A glycine sits in the loop between a helix and a strand on the target, a periplasmic or secreted lipoprotein (or one domain of it). Having no side chain, it leaves its backbone open to an approaching binder, here a nanobody.

Target sequence: MPKLKVLSGVDLIKLFEDFGFSVISQKGSHIKILRLHQGERQVLVFPNHKEIDKGTLKAIYRQATKYIPESELKGQFYYE

Starting nanobody: QVQLQESGGGLVQAGGSLRLSCKASGISSNRFSATWYRQAPGKERELVALINVRGQSDTVDSVKGRFTISRDNVQNTVYLEMNNLKPEDTAVYYCNAQLPGSTEQYWGQGTQVTVSS

Predicted starting complex, target first:
């Protein structure tokens, strides 16, 4: 199994911006990001922590694969 | 200091057109995401259009085909072209900007758009 990277909320903002997402709100510690893709509004929510806990990061990865092919996303979350 | 200033609002007859501008000052980056919102009296503020840091843009269904958002990265200005305006489009329009990798939001003071029948 490839090793999971240590990522922050800001790292995720930058990561998802490369896939066309933009921050549309922050409510408390949670960031909501959105992209419009082929007529579909796609939304992700994650904590704005300086170090996102490993279990939470894996959950974010799983949710993001609903919108981004895993082959494109895996290298952003995992070391090769 | 990032500051946003909207302009281009006014009174227009139904079926008319307006172009809103949102000039951003104090930005050192050529790339920022921007969103237009509007708020009609007695209503909650609603998203109208966005343009992301990659330059991809879209509008909500209620204005699709009538409104277009664009960005001039040289002048750090975001535009909302509004065509075939309807009385339902009457609202204060606000520009919101966000720099890449930031959660900080910058807001303009708003510009009034009034569409008469």
């Amino acid at each position: 199994m490839p090793k999971l990277k240590v990522l922050s909320g800001v790292d995720l903002i930058k990561l998802f911006e490369d896939f066309g997402f933009s921050v549309i709100s922050q409510k408390g510690s949670h960031i909501k990001i959105l992209r419009l893709h082929q007529g579909e509004r796609q939304v992700l929510v994650f904590p704005n922590h300086k170090e996102i806990d490993k279990g939470t990061l894996k959950a974010i990865y799983r949710q993001a694969t609903k919108y981004i092919p895993e082959s494109e996303l895996k290298g952003q979350f995992y070391y090769e | 200091q990032v500051q946003l200033q909207e302009s281009g609002g006014g009174l227009v007859q139904a079926g008319g057109s307006l172009r809103l501008s949102c000039k951003a000052s104090g930005i050192s980056s050529n790339r920022f995401s921007a969103t237009w919102y509007r708020q009609a009296p007695g209503k909650e503020r609603e998203l109208v259009a966005l343009i992301n840091v990659r330059g991809q843009s879209d509008t909500v269904d209620s204005v699709k085909g009538r409104f277009t958002i664009s960005r001039d990265n040289v002048q750090n200005t975001v535009y909302l072209e509004m065509n075939n305006l309807k009385p339902e489009d009457t609202a204060v329009y606000y520009c919101n900007a966000q720099l890449p990798g930031s959660t900080e939001q910058y807001w303009g003071q708003g510009t009034q758009v009034t569409v008469s029948s």

All structures and binding effects here come from computation rather than measurement. Residues are numbered sequentially along each chain, not by an antibody scheme.

At the outset, the binder's CDR2 covers that glycine, G20, with N52 hydrogen-bonding to its backbone. Binder V53 and R54 rest on the target's helical E17 and D18, while L50 and D58 lie against its strand residues L34 and L36. From CDR3, G101 bonds to target E17, Q98 leans on V23, and T103 meets Q26 and I31. This design is our first lead.

## Candidate 1: positions 52 and 102

Once N to Y at position 52 and S to K at position 102 are made, the binder is predicted to grip far more loosely than the current lead. No reliable pose emerges. Tyrosine may be too bulky to reproduce asparagine's bond to the target's G20 backbone, but the lysine, replacing a CDR3 serine that only grazes I13 and V23, could also contribute.

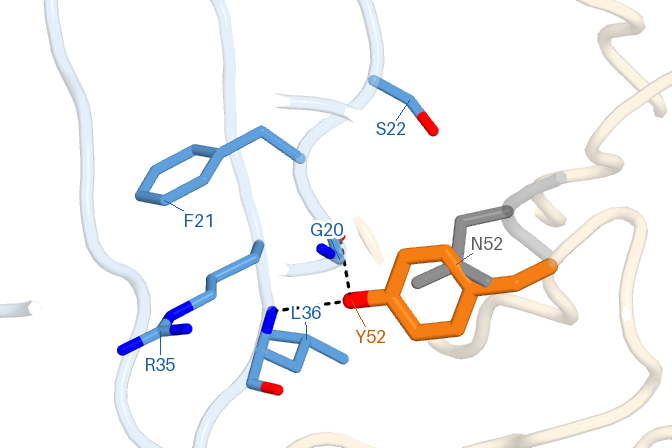
N to Y at position 52 near target G20, F21 and S22, with the old side chain gray, the new one orange and target residues blue. Throughout, dashed lines are the polar contacts of just the one model drawn; only those that persist from model to model count as bonds in the text.

## Candidate 2: positions 50 and 105

When L to F at position 50 and Q to P at position 105 are applied, predicted binding weakens sharply. Binder L50 sits against target L34, and Q105 skims the strand from V23 to S25. The variant has no dependable placement, so I can only suggest that the ring crowds CDR2 or that proline distorts CDR3.

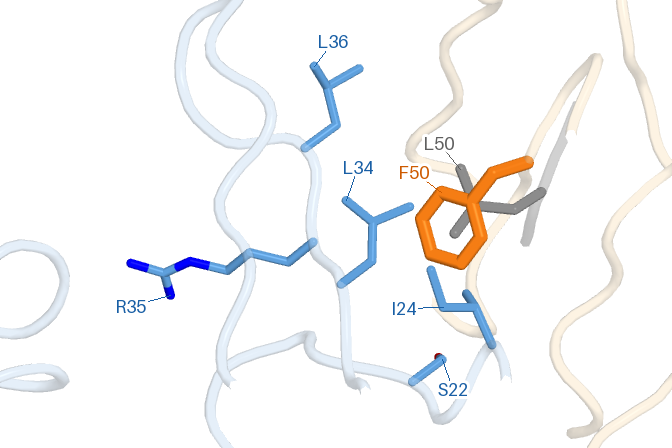
L to F at position 50, beside target S22, I24, L34 and L36.

## Candidate 3: positions 33 and 101

Following S to P at position 33 and G to L at position 101, the modelled complex shows severely impaired binding. In the lead, CDR1's S33 brushes target S22, and G101 bonds through its backbone to E17. Both mutations restrict the backbone, which may be why no convincing pose is found.

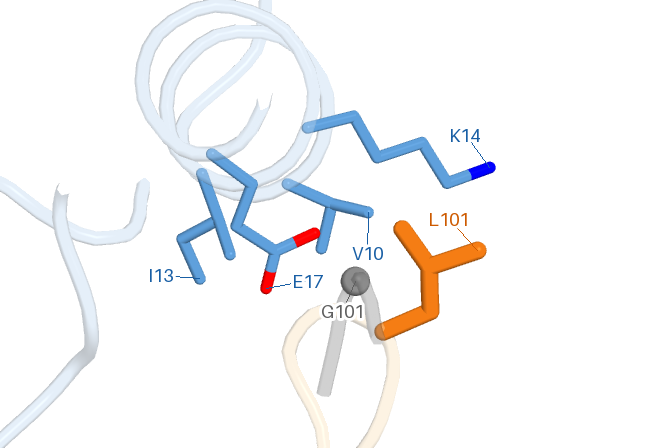
G to L at position 101, laid onto the earlier pose near target I13, K14 and E17.

## Candidate 4: positions 33 and 100

Predicted engagement wanes for the variant with S to P at position 33 and P to L at position 100. The old residues lightly touch target S22 and E17 respectively, and neither replacement keeps a steady contact. Such small losses explain little, though moving prolines in and out of loops could alter their shape.

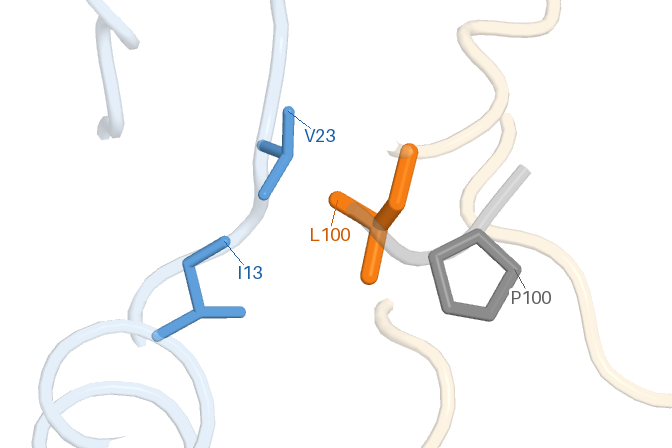
P to L at position 100, with the old binder laid onto the new pose near target I13 and V23.

## Candidate 5: positions 98 and 103

With Q to V at position 98 and T to V at position 103, predicted binding improves. Binder V103 gives up threonine's hydrogen bond to target Q26 and nestles against both Q26 and I31, while V98 touches V23 more lightly than glutamine did. This partly greasy surface plausibly prefers nonpolar partners, although the credit belongs to the pair. Both valines carry forward into the new lead.

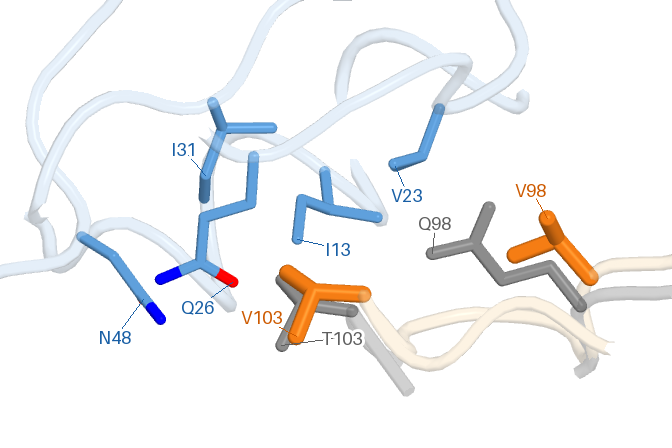
T to V at position 103 and Q to V at position 98, near target V23, Q26 and I31.

## Candidate 6: positions 33 and 56

Once S to I at position 33 and Q to L at position 56 are made, the expected grip is much looser than the current lead's. The original residues only graze target S22 and G20, and the variant cannot be placed with confidence. Greasier side chains may be poor partners for that hydroxyl and exposed backbone.

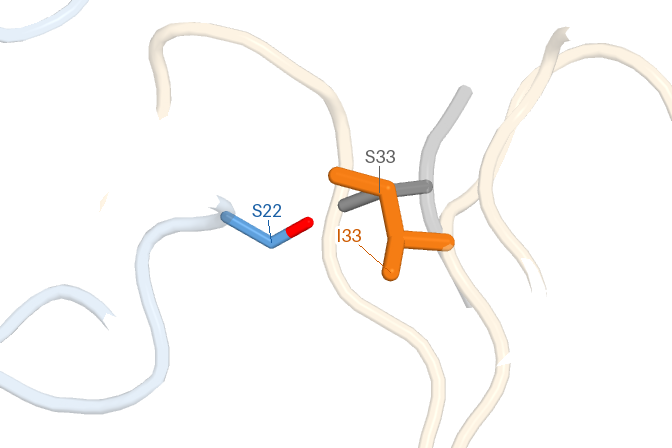
S to I at position 33, beside target S22.

## Candidate 7: positions 52 and 59

When N to T at position 52 and T to L at position 59 are applied, the modelled hold weakens greatly. Again there is no trustworthy pose. Threonine is polar, but shorter and branched, so it may miss the target's G20 backbone. The second mutation, at a residue just touching target L36, prevents a clean attribution.

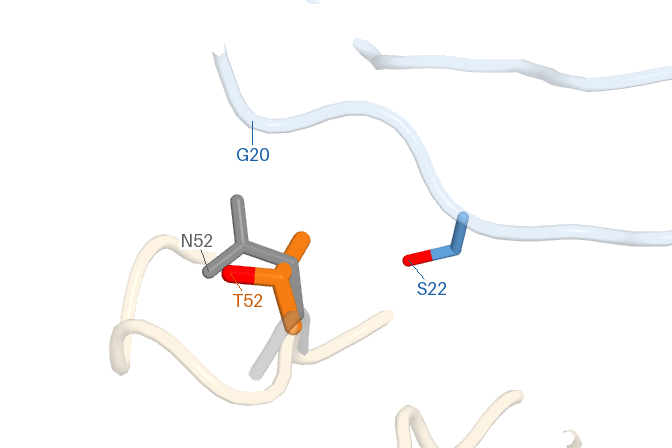
N to T at position 52, laid onto the earlier pose beside target G20 and S22.

## Candidate 8: position 101

Following G to A at position 101, the complex shows impaired binding in the prediction. The backbone bond to target E17 disappears, and alanine merely brushes V10. CDR2 shifts too: N52 leaves G20 for the backbones of E17 and F21, and R54 loses its bond to D18. Since one methyl group does all this, I infer that the loop needs glycine's smallness or flexibility.

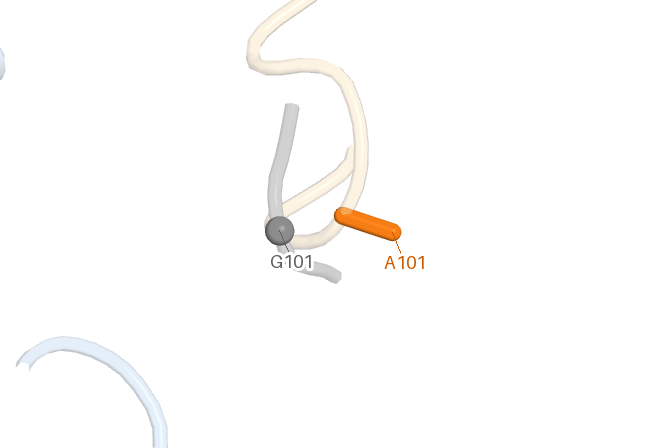
G to A at position 101, with the old binder laid onto the new pose and no target residue close enough to draw.

## Candidate 9: positions 102 and 103

Computed engagement is essentially unchanged for the variant with S to T at position 102 and V to A at position 103. Binder T102 remains peripheral, grazing target I13, E17 and V23, while A103 keeps I31 but loses Q26. A bond that the lead's Q105 makes to the I24 backbone also goes. This corner seems to tolerate modest changes, and the lead stays as it is.

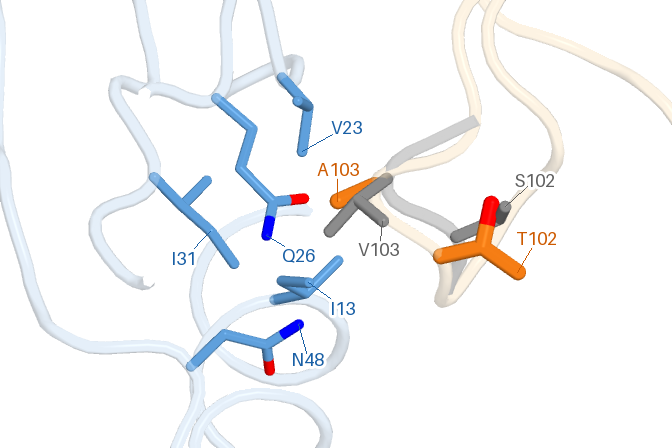
V to A at position 103 and S to T at position 102, near target I13, V23, Q26 and I31.

## Candidate 10: positions 50 and 98

With L to T at position 50 and V to T at position 98, predicted binding weakens considerably. Locally things look attractive: T50 settles on target L36, where leucine now makes only light contact, and T98 bonds to the V23 backbone. But binder N52 loses G20 and V53 loses E17. The new contacts apparently cannot pay for dislodging CDR2 from the helix end.

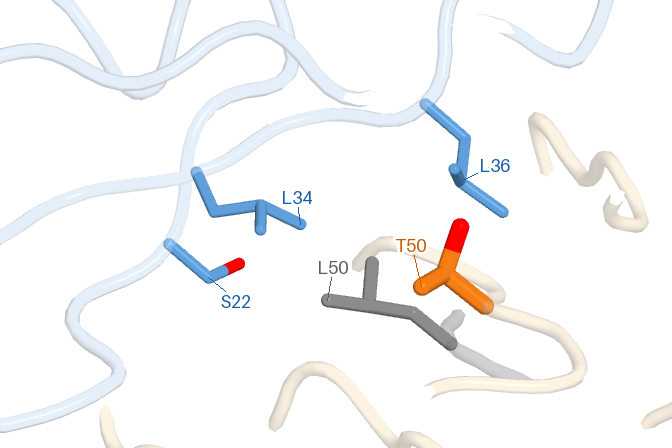
L to T at position 50, among target S22, L34 and L36.

## Candidate 11: position 102

Once S to W at position 102 is made, the binder is expected to hold more loosely than the current lead. Tryptophan skims target I13 and V23 just as serine does, so the large ring finds nothing extra to bury against. The contacts do not explain the decline.

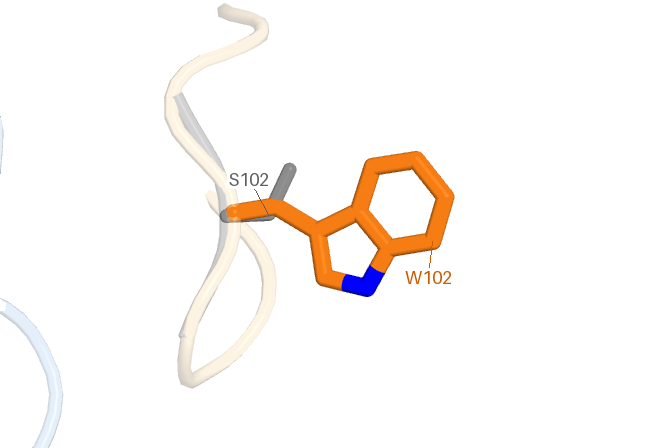
S to W at position 102, with no target residue close enough to draw.

## Candidate 12: positions 101 and 102

When G to R at position 101 and S to T at position 102 are applied, computed binding weakens. Arginine loses the bond to target E17 and brings its positive charge near K14, while T102 just reaches Q26. Binder N52 and R54 lose their bonds to G20 and D18, as with alanine at 101. Repulsion may therefore add to a more basic cost of replacing glycine.

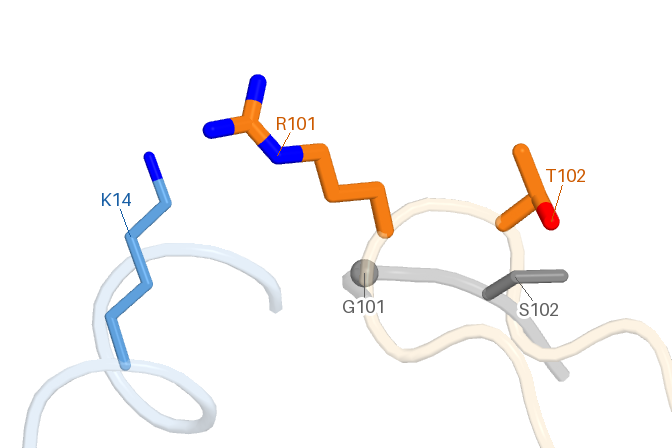
G to R at position 101 and S to T at position 102, with the old binder laid onto the new pose near target K14.

## Candidate 13: positions 58 and 101

Following D to F at position 58 and G to R at position 101, predicted binding is heavily impaired. The lead's D58 lies on target L36 and its G101 bonds to E17, but the variant has no credible pose. Losing glycine is a likely contributor, and we cannot tell how the ring alone would fare.

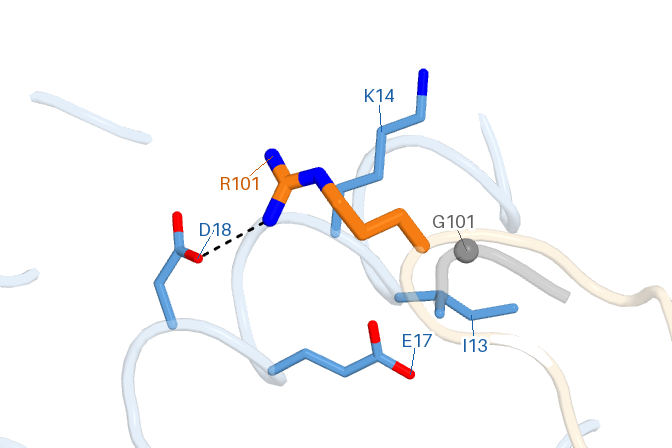
G to R at position 101, near target I13, K14, E17 and D18.

## Candidate 14: position 50

Modelled engagement wanes for the variant with L to R at position 50. In place of leucine's light touches on target S22, L34 and L36, arginine makes a hydrogen bond to S22. Meanwhile binder N52 loses its bond to G20, and V103 comes off Q26. Leucine's size and nonpolar shape probably let the rest of the interface seat properly.

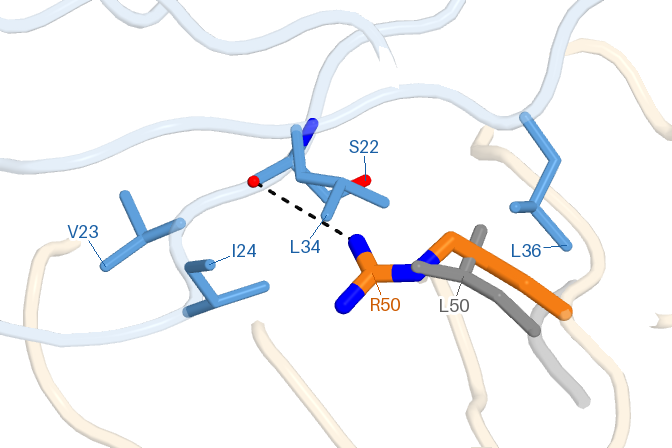
L to R at position 50, near target S22, L34 and L36.

## Candidate 15: position 105

With Q to F at position 105, predicted binding improves. Glutamine's hydrogen bond to the target's I24 backbone gives way to a ring lying across V23, I24 and S25, and binder L50 firms up against L36. Covering this exposed strand seems worth more than one polar link. F105 joins the lead.

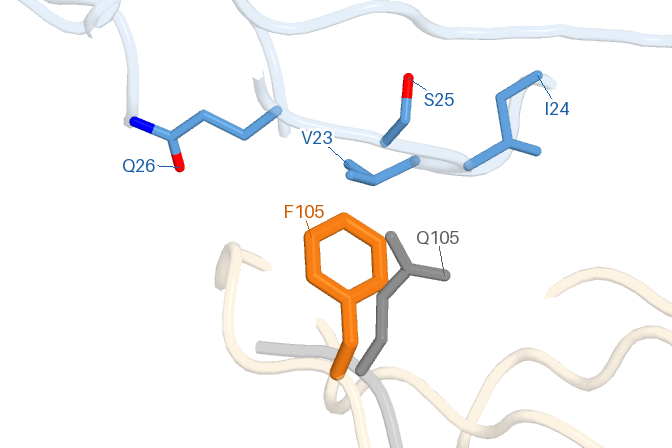
Q to F at position 105, along target V23, I24, S25 and Q26.

## Candidate 16: positions 54 and 58

Once R to L at position 54 and D to N at position 58 are made, the binder is predicted to grip more tightly than the current lead. Binder L54 still rests on target D18, though without arginine's backbone bond. N58 stays against L36 and adds a bond to its backbone, plausibly because an amide can donate hydrogen bonds where aspartate cannot. Their shares are inseparable, and both carry forward.

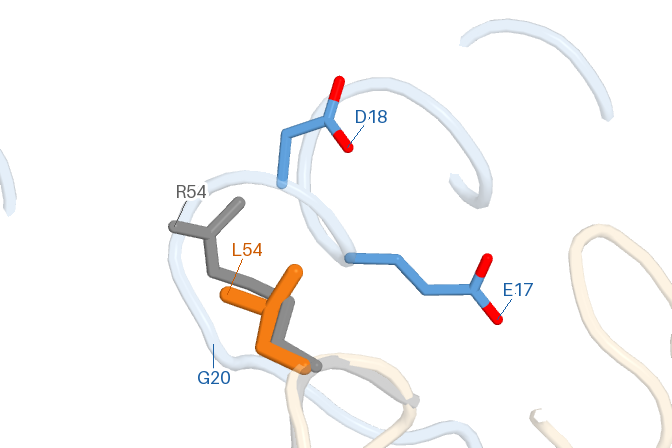
R to L at position 54, beside target E17, D18 and G20.

## Candidate 17: positions 99 and 101

When L to W at position 99 and G to N at position 101 are applied, expected binding weakens. W99 loses leucine's faint contact with target E17, and N101 trades the E17 bond for glancing contacts with V10 and K14. Binder R31 gains a salt bridge to E17, but N52 again slips off G20, echoing the other posed replacements of G101.

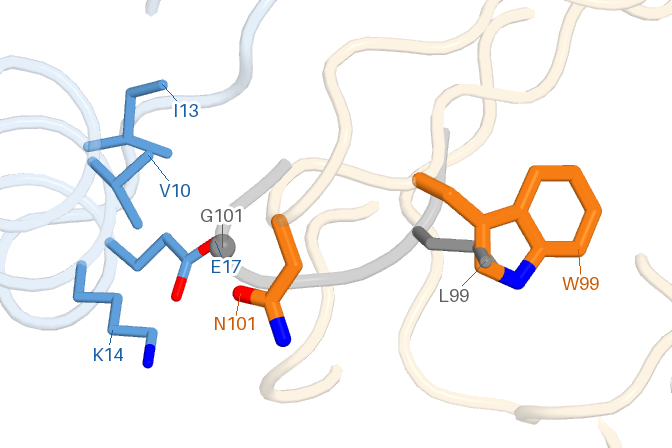
G to N at position 101 and L to W at position 99, near target V10, K14 and E17.

## Candidate 18: positions 57 and 105

Following S to G at position 57 and F to Q at position 105, the modelled complex binds about as well as the current lead. Neither residue at 57 steadily touches the target, while Q105 swaps the ring's packing for its old bond to target I24. This tempers the earlier gain from phenylalanine: either it is modest, or G57 compensates in a way the contacts do not reveal. Neither mutation is kept.

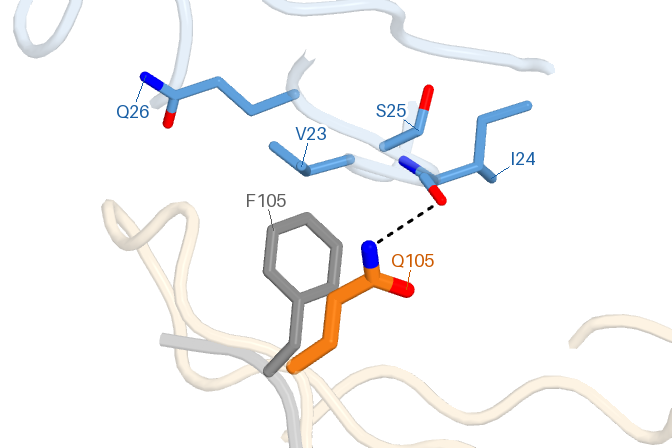
F to Q at position 105, along target V23, I24, S25 and Q26.

## What the target asks for

The best design overall is candidate 16, which carries L54, N58, V98, V103 and F105. It has a confidently modelled interface and is predicted to bind far better than the starting nanobody.

Its sequence: QVQLQESGGGLVQAGGSLRLSCKASGISSNRFSATWYRQAPGKERELVALINVLGQSNTVDSVKGRFTISRDNVQNTVYLEMNNLKPEDTAVYYCNAVLPGSVEFYWGQGTQVTVSS

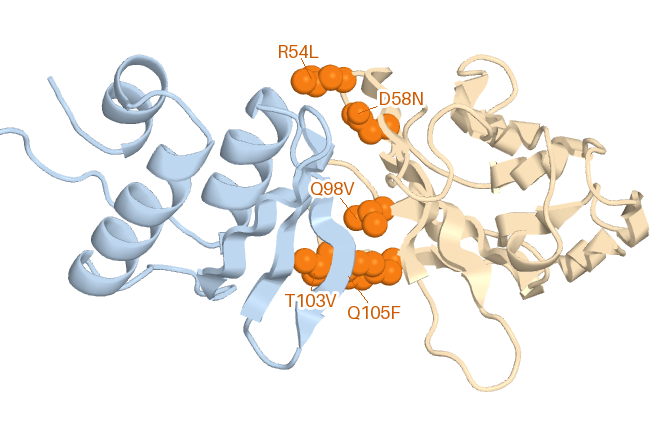
The whole final complex, with the target pale blue, the binder pale orange and the side chains changed from the start as orange spheres.

The predictions favor keeping two anchors: binder G101, bonded to target E17, and N52, bonded to the G20 backbone. The case for glycine is firmer, since N52 is never mutated alone. Around them, the models favor leucine at 50 against target L34 and L36, V53 on E17, and L54 on D18 together with an amide at 58 for the L36 backbone. In CDR3 they favor small nonpolar residues at 98 and 103, facing target V23, Q26 and I31, and an aromatic at 105 across V23 to S25, though glutamine remains workable there.

They argue against any side chain at 101, especially a positive one near target K14, against great bulk at 102, and against replacing L50. Proline or isoleucine at 33 is also suspect, though seen only in paired mutations. Above all, a new hydrogen bond or salt bridge is not predicted to help when it comes at the cost of N52's hold on G20.